# Changing a minibinder against a DUF2255 family protein

The target is a DUF2255 family protein from Actinomycetes, or possibly one domain of it.

Target sequence: MTPEELTLVCAAEELEIAARRWTPIWVVCVGAHPYVRSWYRRDTGWFAHVLKAGRAAVRVPGLQIDVTVEDIGALPAGLRSDIDAAYRTKYGRYGAGGVGPMVTDAAAATTLRLS

Starting binder sequence: SLEYKNAALAFKYFLQLFISEEQAEEMMKYLAENPELLDELLALFEKFIDDPDYHPADLVKKPDAPKKQFDKIMEIYNKYAGQ

Folding the sequences together gives this model.
């Protein structure tokens, strides 16, 4: 992922990930990588699909690219804290009902790194 | 179980899309004391979110279906709780 591509992905309100269909999901960035999460389940939907494939097409306004998907489920505590904070900063305006589900232990266990 | 606890926490946050944190906590306290009702409401909630592409982004942008689901949950809850 080029620096220009990273800038577009990180600035996007939503990222669409291609599984059975283009699925709009939230995306946050820590360091040089975007991260995405499911809600609390690992075994259905877009999450299970892209995890099994290890790759996915993603798109944001002005960009469509293929990325490598890495399951980082057992996060180091420092990285987990940074990713949780990124969700709260980017999406906290939707309130606890919106952002709260994304920063639980169950949600953190669904963290994927995009490259 | 951990799976059950994860579902109950997700359900509480779903309620918080429509009611305050204090109201959601009070409801969950009542449900903890009334496990048959909690089981019924969690089953309805899990059936609603069993869409393979479900994500909170859709909940905040497309609230019609979540609102209808919330109203159904509240109708059952209020009838049971005598509200």
């Amino acid at each position: 992922m080029t620096p220009e591509e990273l800038t577009l992905v990180c600035a996007a309100e939503e990222l669409e990930i291609a599984a059975r269909r283009w699925t709009p999901i939230w995306v946050v960035c820590v360091g040089a990588h975007p991260y995405v999460r499911s809600w609390y389940r690992r075994d259905t939907g877009w999450f299970a699909h892209v995890l099994k494939a290890g790759r996915a097409a993603v798109r944001v306004p002005g960009l469509q690219i293929d990325v490598t998907v890495e399951d980082i489920g057992a996060l180091p505590a420092g990285l987990r804290s940074d990713i949780d904070a990124a969700y709260r900063t980017k999406y906290g305006r939707y309130g606890a009902g919106g952002v709260g589900p994304m920063v639980t232990d169950a949600a953190a266990a669904t963290t994927l790194r995009l490259s | 179980s951990l799976e059950y606890k994860n579902a109950a926490l997700a359900f509480k946050y779903f309620l918080q899309l429509f009611i305050s944190e204090e109201q959601a906590e009070e409801m969950m306290k009542y449900l903890a004391e009334n496990p048959e009702l909690l089981d019924e409401l969690l089953a309805l909630f899990e059936k609603f979110i069993d869409d393979p592409d479900y994500h909170p982004a859709d909940l905040v942008k497309k609230p019609d279906a979540p609102k209808k689901q919330f109203d159904k949950i509240m109708e059952i809850y209020n009838k049971y709780a005598g509200q």

All structures and outcomes here are computed predictions, and none has been confirmed by experiment.

## 1. Glu46→Met

Q: Binder Glu46, in helix 3, only grazes target Tyr40. What happens when methionine replaces it?

A: Predicted binding is essentially unchanged, and the starting design remains the running best. Met46 has the same marginal contact with Tyr40, so the more hydrophobic side chain seems to find little extra surface to cover.

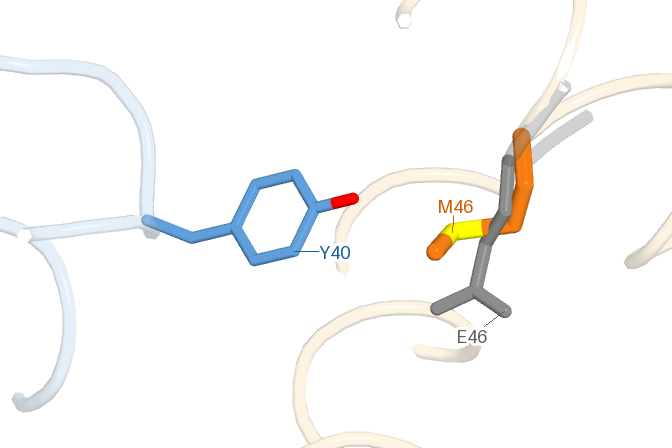
Glu46→Met beside target Tyr40, with the old side chain in gray, the new one in orange and target residues in blue. The close-ups each come from a single predicted structure, whose polar contacts are dashed; the discussion ignores those that don't recur across predictions.

## 2. Ile49→Val

Q: Binder Ile49, in helix 3, rests against the target's loop residues Trp39 and Tyr40. Does trimming it to valine matter?

A: The change is predicted to be harmless, though it is not kept. Val49 still reaches both aromatic residues, which suggests that a slightly smaller branched hydrocarbon can do the same job.

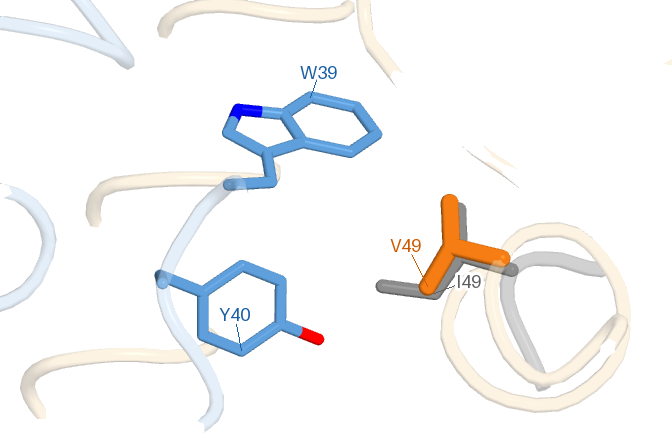
Ile49→Val with target Trp39 and Tyr40.

## 3. Gln16→Phe

Q: In binder helix 1, Gln16 brushes Ala96 and Gly97 of a target helix. What does phenylalanine do here?

A: The modelled interaction stays about the same, and Gln16 is retained. Phe16 does settle against Ala96, but that small side chain may offer too little surface to make a difference.

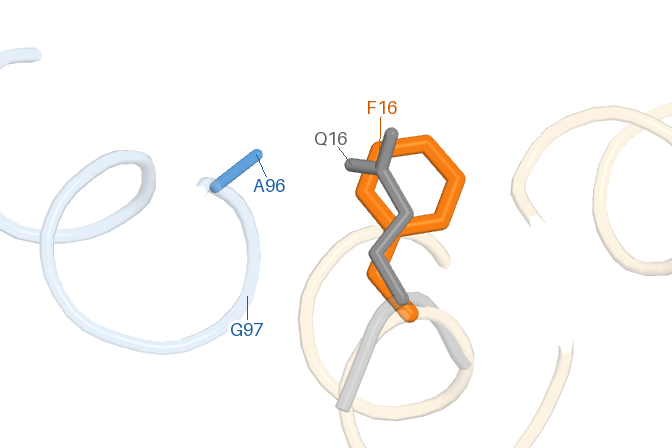
Gln16→Phe with target Ala96 and Gly97.

## 4. Leu17→Pro

Q: Binder Leu17, also in helix 1, lies against target Gly97. How does proline fare in its place?

A: Predicted binding is much weaker, so the change is dropped. No reliable bound arrangement emerges. Proline lacks the backbone NH needed for helical hydrogen bonding, so it probably distorts this part of helix 1.

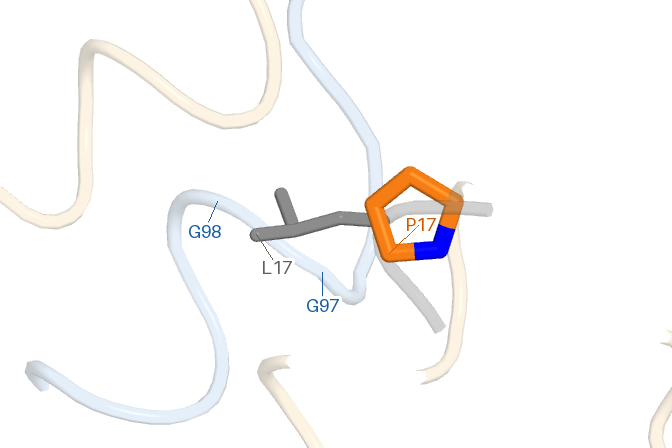
Leu17→Pro with target Gly97 and Gly98.

## 5. Leu9→Val

Q: Leu9 of binder helix 1 contacts Thr104 in a target loop. What follows from shortening it to valine?

A: Predicted binding is about level, and the running best stands. Val9 hardly reaches Thr104, implying that close packing between these positions contributes little.

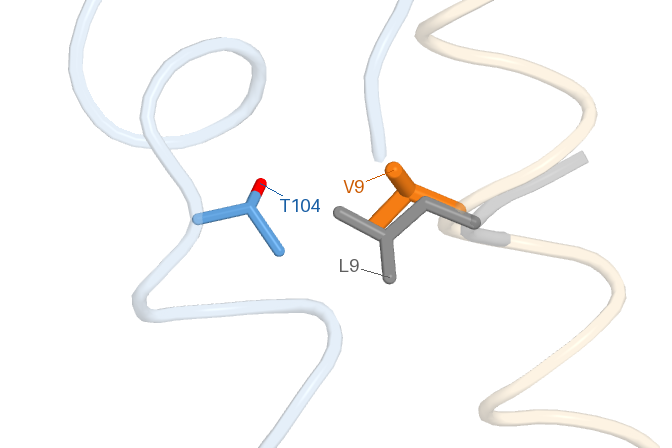
Leu9→Val with target Thr104.

## 6. Tyr13→Phe/Phe45→Asn

Q: Binder Tyr13, in helix 1, covers target Ala96, Gly100, Pro101 and Thr104, while binder Phe45, in helix 3, meets target Trp39. What if they become phenylalanine and asparagine, respectively?

A: Predicted binding is reduced, and neither change is kept. Phe13 loses Ala96 but holds its other partners, and Asn45 has no consistent target contact. Elsewhere, binder Asn6 and Asp50 pick up target Tyr40, and binder Pro52 meets target Thr44. Losing aromatic packing against Trp39 is a plausible cost, but the missing tyrosine hydroxyl could matter too.

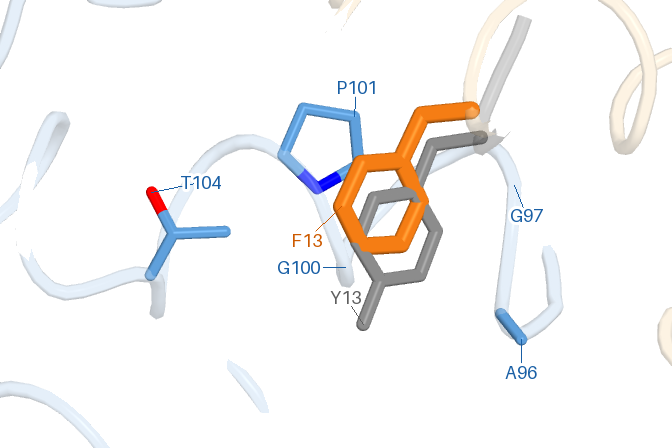
Tyr13→Phe with target Ala96, Gly97, Gly100, Pro101 and Thr104.

## 7. Tyr13→Gln/Lys61→Asn

Q: Binder Tyr13 lies over the target patch around Gly100, and binder Lys61, in helix 4, forms a salt bridge with target Glu14. What is the effect of putting neutral amides at both positions?

A: The modelled interaction gets far weaker, and the variant is set aside. Its placement is too uncertain to read contacts from. Removing the ring, the positive charge or both could be responsible.

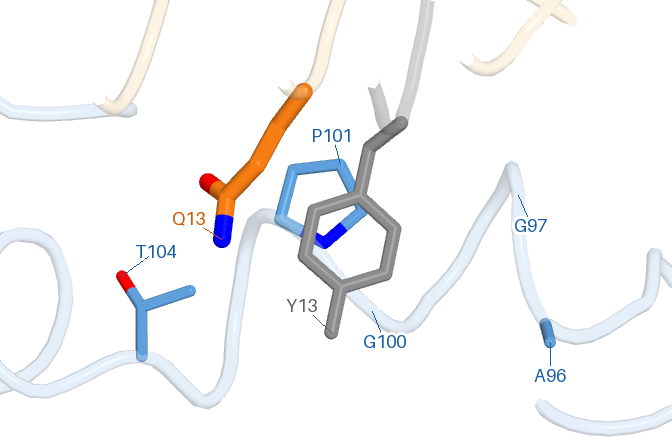
Tyr13→Gln with target Ala96, Gly97, Gly100, Pro101 and Thr104.

## 8. Asp58→Thr

Q: Binder Asp58, in helix 4, makes only glancing contact with Pro24 on a target strand. How does threonine compare?

A: Predicted binding is improved, and this variant becomes the running best. Thr58 still only skims Pro24, but binder His55 now meets target Met102, and binder Pro56 meets target Pro101. The benefit may be indirect, coming from a small shift in how the start of helix 4 sits. The Met102 contact also appears in variant 1 without a gain, so it is unlikely to be the whole explanation.

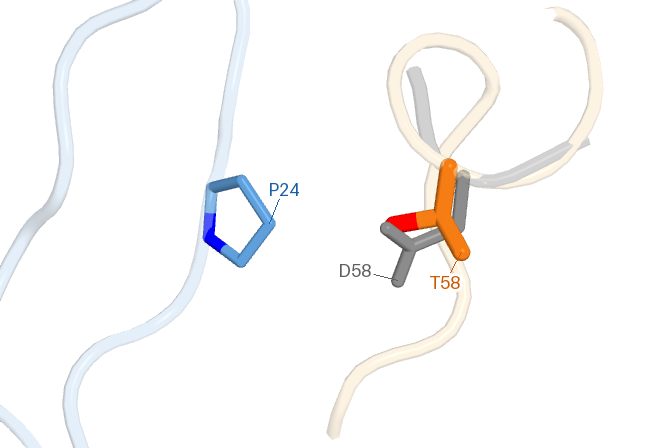
Asp58→Thr with target Pro24.

## 9. Leu9→Thr/Val60→Leu

Q: Binder Leu9 touches target Thr104, and binder Val60, in helix 4, leans on target Tyr94. What comes of a smaller, polar residue at 9 and a longer one at 60?

A: The pair is predicted to be harmful and is not carried forward. Thr9 scarcely reaches Thr104. Leu60 contacts target Trp26 as well as Tyr94, while binder Pro56 loses target Pro101. The larger leucine may nudge helix 4 out of place, although threonine, a poorer helix former than leucine, could also contribute.

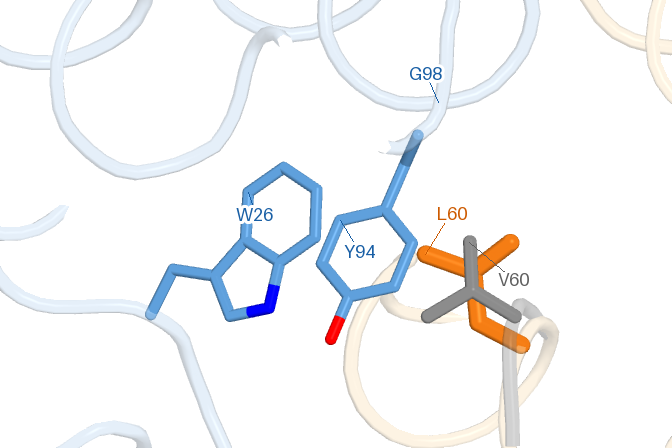
Val60→Leu with target Trp26, Tyr94 and Gly98.

## 10. His55→Glu

Q: Binder His55, in the loop before helix 4, touches target Ile25, Trp26 and Met102 and hydrogen-bonds to the backbone of target Arg37. What does glutamate do there?

A: Predicted binding is stronger, so Glu55 joins Thr58 in the running best. Glu55 keeps only Ile25 of the old partners and adds a hydrogen bond to target Trp46. A carboxylate is a good acceptor for the indole NH, which may explain the gain. Nearby, binder Pro52 takes over contact with target Arg21 from binder Asp53, whose salt bridge disappears. Binder Tyr13 also gains target Gly97, while binder Tyr54 eases away from target Trp39.

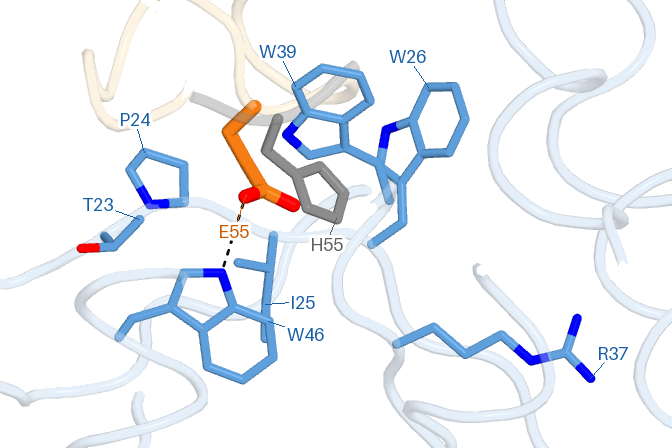
His55→Glu with target residues including Ile25, Trp26, Arg37 and Trp46.

## 11. Tyr54→Ile

Q: In the same binder loop, Tyr54 now has only slight contact with target Trp39. How does isoleucine perform?

A: This variant is inferior by the score, and Tyr54 stays. Ile54 sits against Trp39 and makes a backbone hydrogen bond with target Arg42. Binder Asp53 regains its salt bridge to target Arg21 and hydrogen-bonds to target Thr23, while binder Pro52 leaves Arg21. These mostly added contacts do not explain the decline.

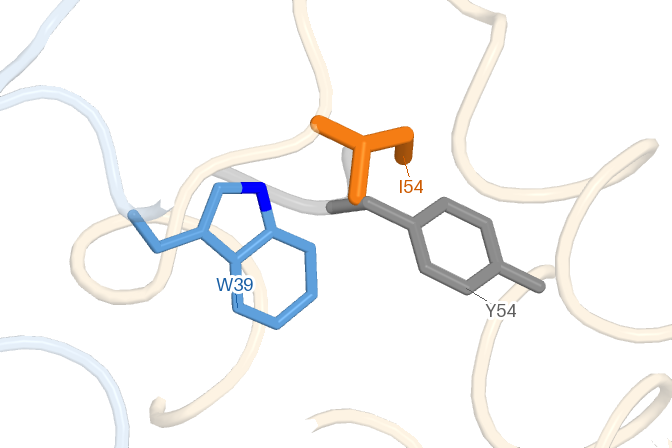
Tyr54→Ile with target Trp39.

## 12. Tyr13→Val/Ala57→Thr

Q: Binder Tyr13 spans target Ala96, Gly97, Gly100, Pro101 and Thr104. Binder Ala57, in helix 4, sits against target Glu14, Ile25 and Trp26. What happens with β-branched residues at both sites?

A: Predicted binding is sharply reduced, and both changes are discarded. The binder cannot be placed with any certainty. Valine may be too short to replace the ring, and threonine may crowd the alanine's site, but this variant cannot separate those effects.

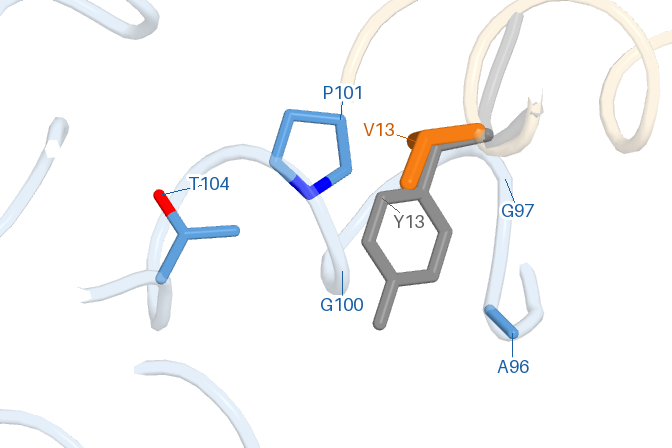
Tyr13→Val laid onto the earlier design's pose, with target Ala96, Gly97, Gly100, Pro101 and Thr104.

## 13. Ala57→Thr

Q: What if binder Tyr13 is left alone and only Ala57, next to target Glu14, Ile25 and Trp26, becomes threonine?

A: The change is predicted to be very harmful, so Ala57 remains. Thr57 keeps those neighbours, adds target Pro24 and hydrogen-bonds to Glu14. However, binder Val60 loses Trp26, and target Arg21 again switches from binder Pro52 to Asp53. The site probably has room for little more than a methyl group, so extra bulk may displace helix 4. This change alone could account for the large loss in variant 12.

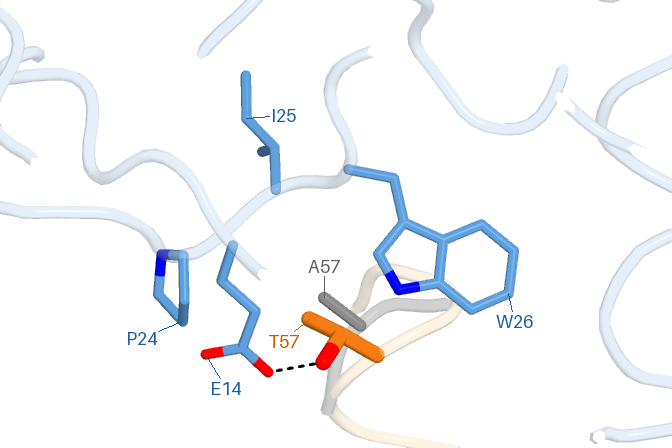
Ala57→Thr with target Glu14, Pro24, Ile25 and Trp26.

## 14. Ala7→Val/Tyr13→Leu

Q: In binder helix 1, Ala7 just reaches target Tyr40, and Tyr13 covers the target surface around Gly100 and Pro101. How do valine at 7 and leucine at 13 fare?

A: Predicted binding is far weaker, leaving the running best as it is. There is no dependable model of the complex. Leucine may fit this glycine-rich surface less well than a flat ring does, but added bulk at position 7 is another possible cause.

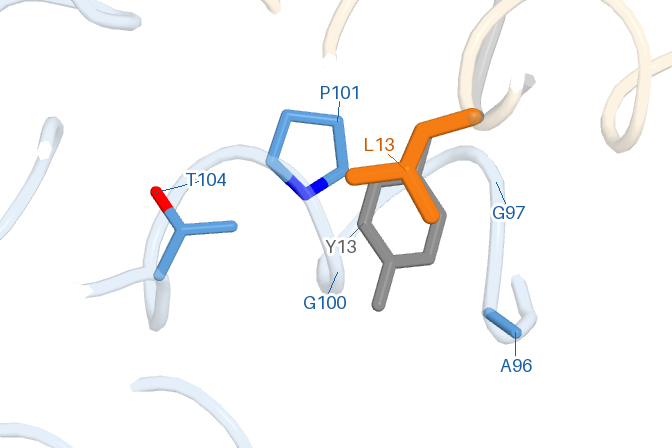
Tyr13→Leu with target Ala96, Gly97, Gly100, Pro101 and Thr104.

## 15. Asn6→His

Q: Binder Asn6, early in helix 1, contacts Ala106 in a target helix. What is the result of swapping in histidine?

A: The modelled interaction gets much weaker, and Asn6 is kept. His6 still meets Ala106, and binder Glu55 gains packing against target Trp46. Binder Tyr13 loses target Gly97, and target Arg21 trades binder Pro52 for Asp53. The larger ring may shift helix 1, though the contacts do not account for so large a drop.

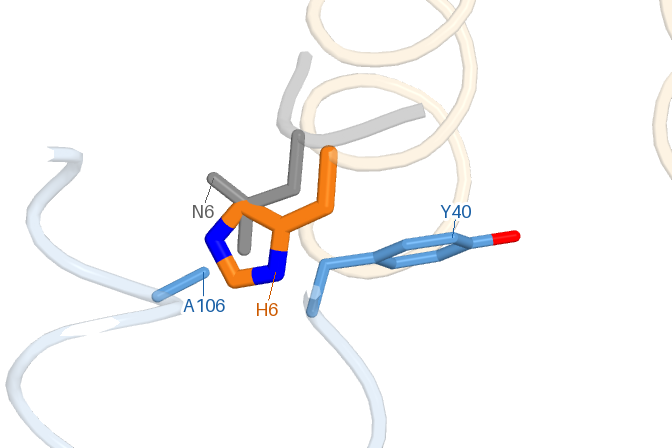
Asn6→His with target Tyr40 and Ala106.

## 16. Leu9→Ile/Glu46→Thr

Q: In the running best, binder Leu9 rests on target Thr104, and binder Glu46 hydrogen-bonds to target Tyr40. What do isoleucine at 9 and threonine at 46 bring?

A: The variant is superior by the score and becomes the running best. Both new residues only graze those partners, and binder Tyr13 loses target Gly97. Meanwhile, binder Asp51 forms a salt bridge with target Arg21, and binder Asp53 meets target Gly45 and hydrogen-bonds to the backbone of target Trp46. A better-seated binder loop may be the reason, but neither change can be credited alone.

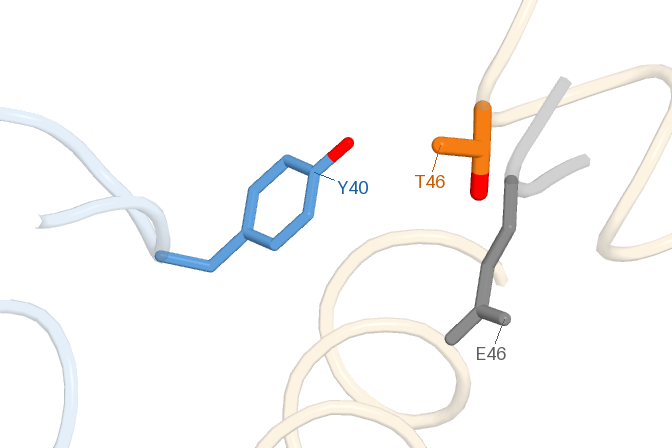
Glu46→Thr with target Tyr40.

## The overall best design

The best design carries Leu9→Ile/Glu46→Thr/His55→Glu/Asp58→Thr. Its predicted binding is much stronger than that of the start, and its interface is modelled with confidence.

Final binder sequence: SLEYKNAAIAFKYFLQLFISEEQAEEMMKYLAENPELLDELLALFTKFIDDPDYEPATLVKKPDAPKKQFDKIMEIYNKYAGQ

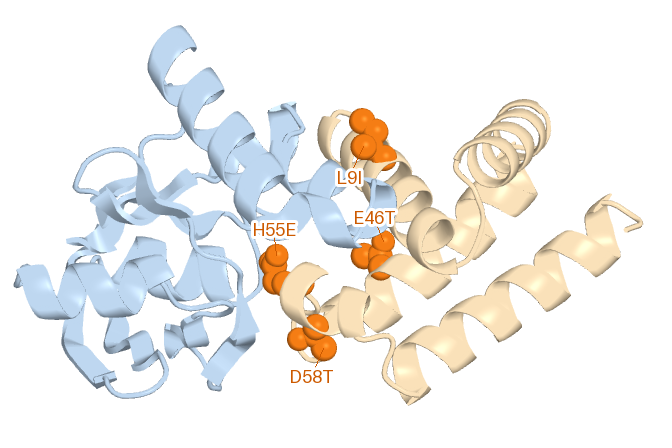
The whole final complex, with the target in pale blue, the binder in pale orange and the side chains that differ from the start as orange spheres.

## What this target wants from a binder

The predictions favor hydrophobic cover for the target's aromatic residues. Binder Ala10, Phe45, Ile49, Pro56 and Leu59 surround target Trp39, with valine also tolerated at 49. Binder Pro56, Ala57 and Val60 meet target Trp26, where the small alanine is strongly preferred over threonine.

Against the target's glycine-rich helix, the favored designs keep an aromatic Tyr13 and a helix-compatible Leu17, with a compact Asn6 by target Ala106. Every variant replacing binder Tyr13 fares worse, although each also carries a second change.

In the binder loop, the predictions favor glutamate over histidine at 55, where it hydrogen-bonds to target Ser38, Trp46 and the Trp39 backbone in the final model. They also favor tyrosine over isoleucine at 54. Complementary charges complete the interface, with binder Asp50, Asp51 and Lys61 pairing with target Arg41, Arg21 and Glu14, respectively. Lightly touching binder positions matter too: threonine is favored at 58, as is Ile9 together with Thr46.

The changes to avoid in the binder are proline at 17, histidine at 6 and added bulk at 57. Polar replacement of Phe45, a longer residue at 60 and loss of the Lys61 charge are suspect, but appear only in paired changes. Extra contacts alone do not ensure stronger predicted binding, so each change is best judged by how the whole interface settles around it.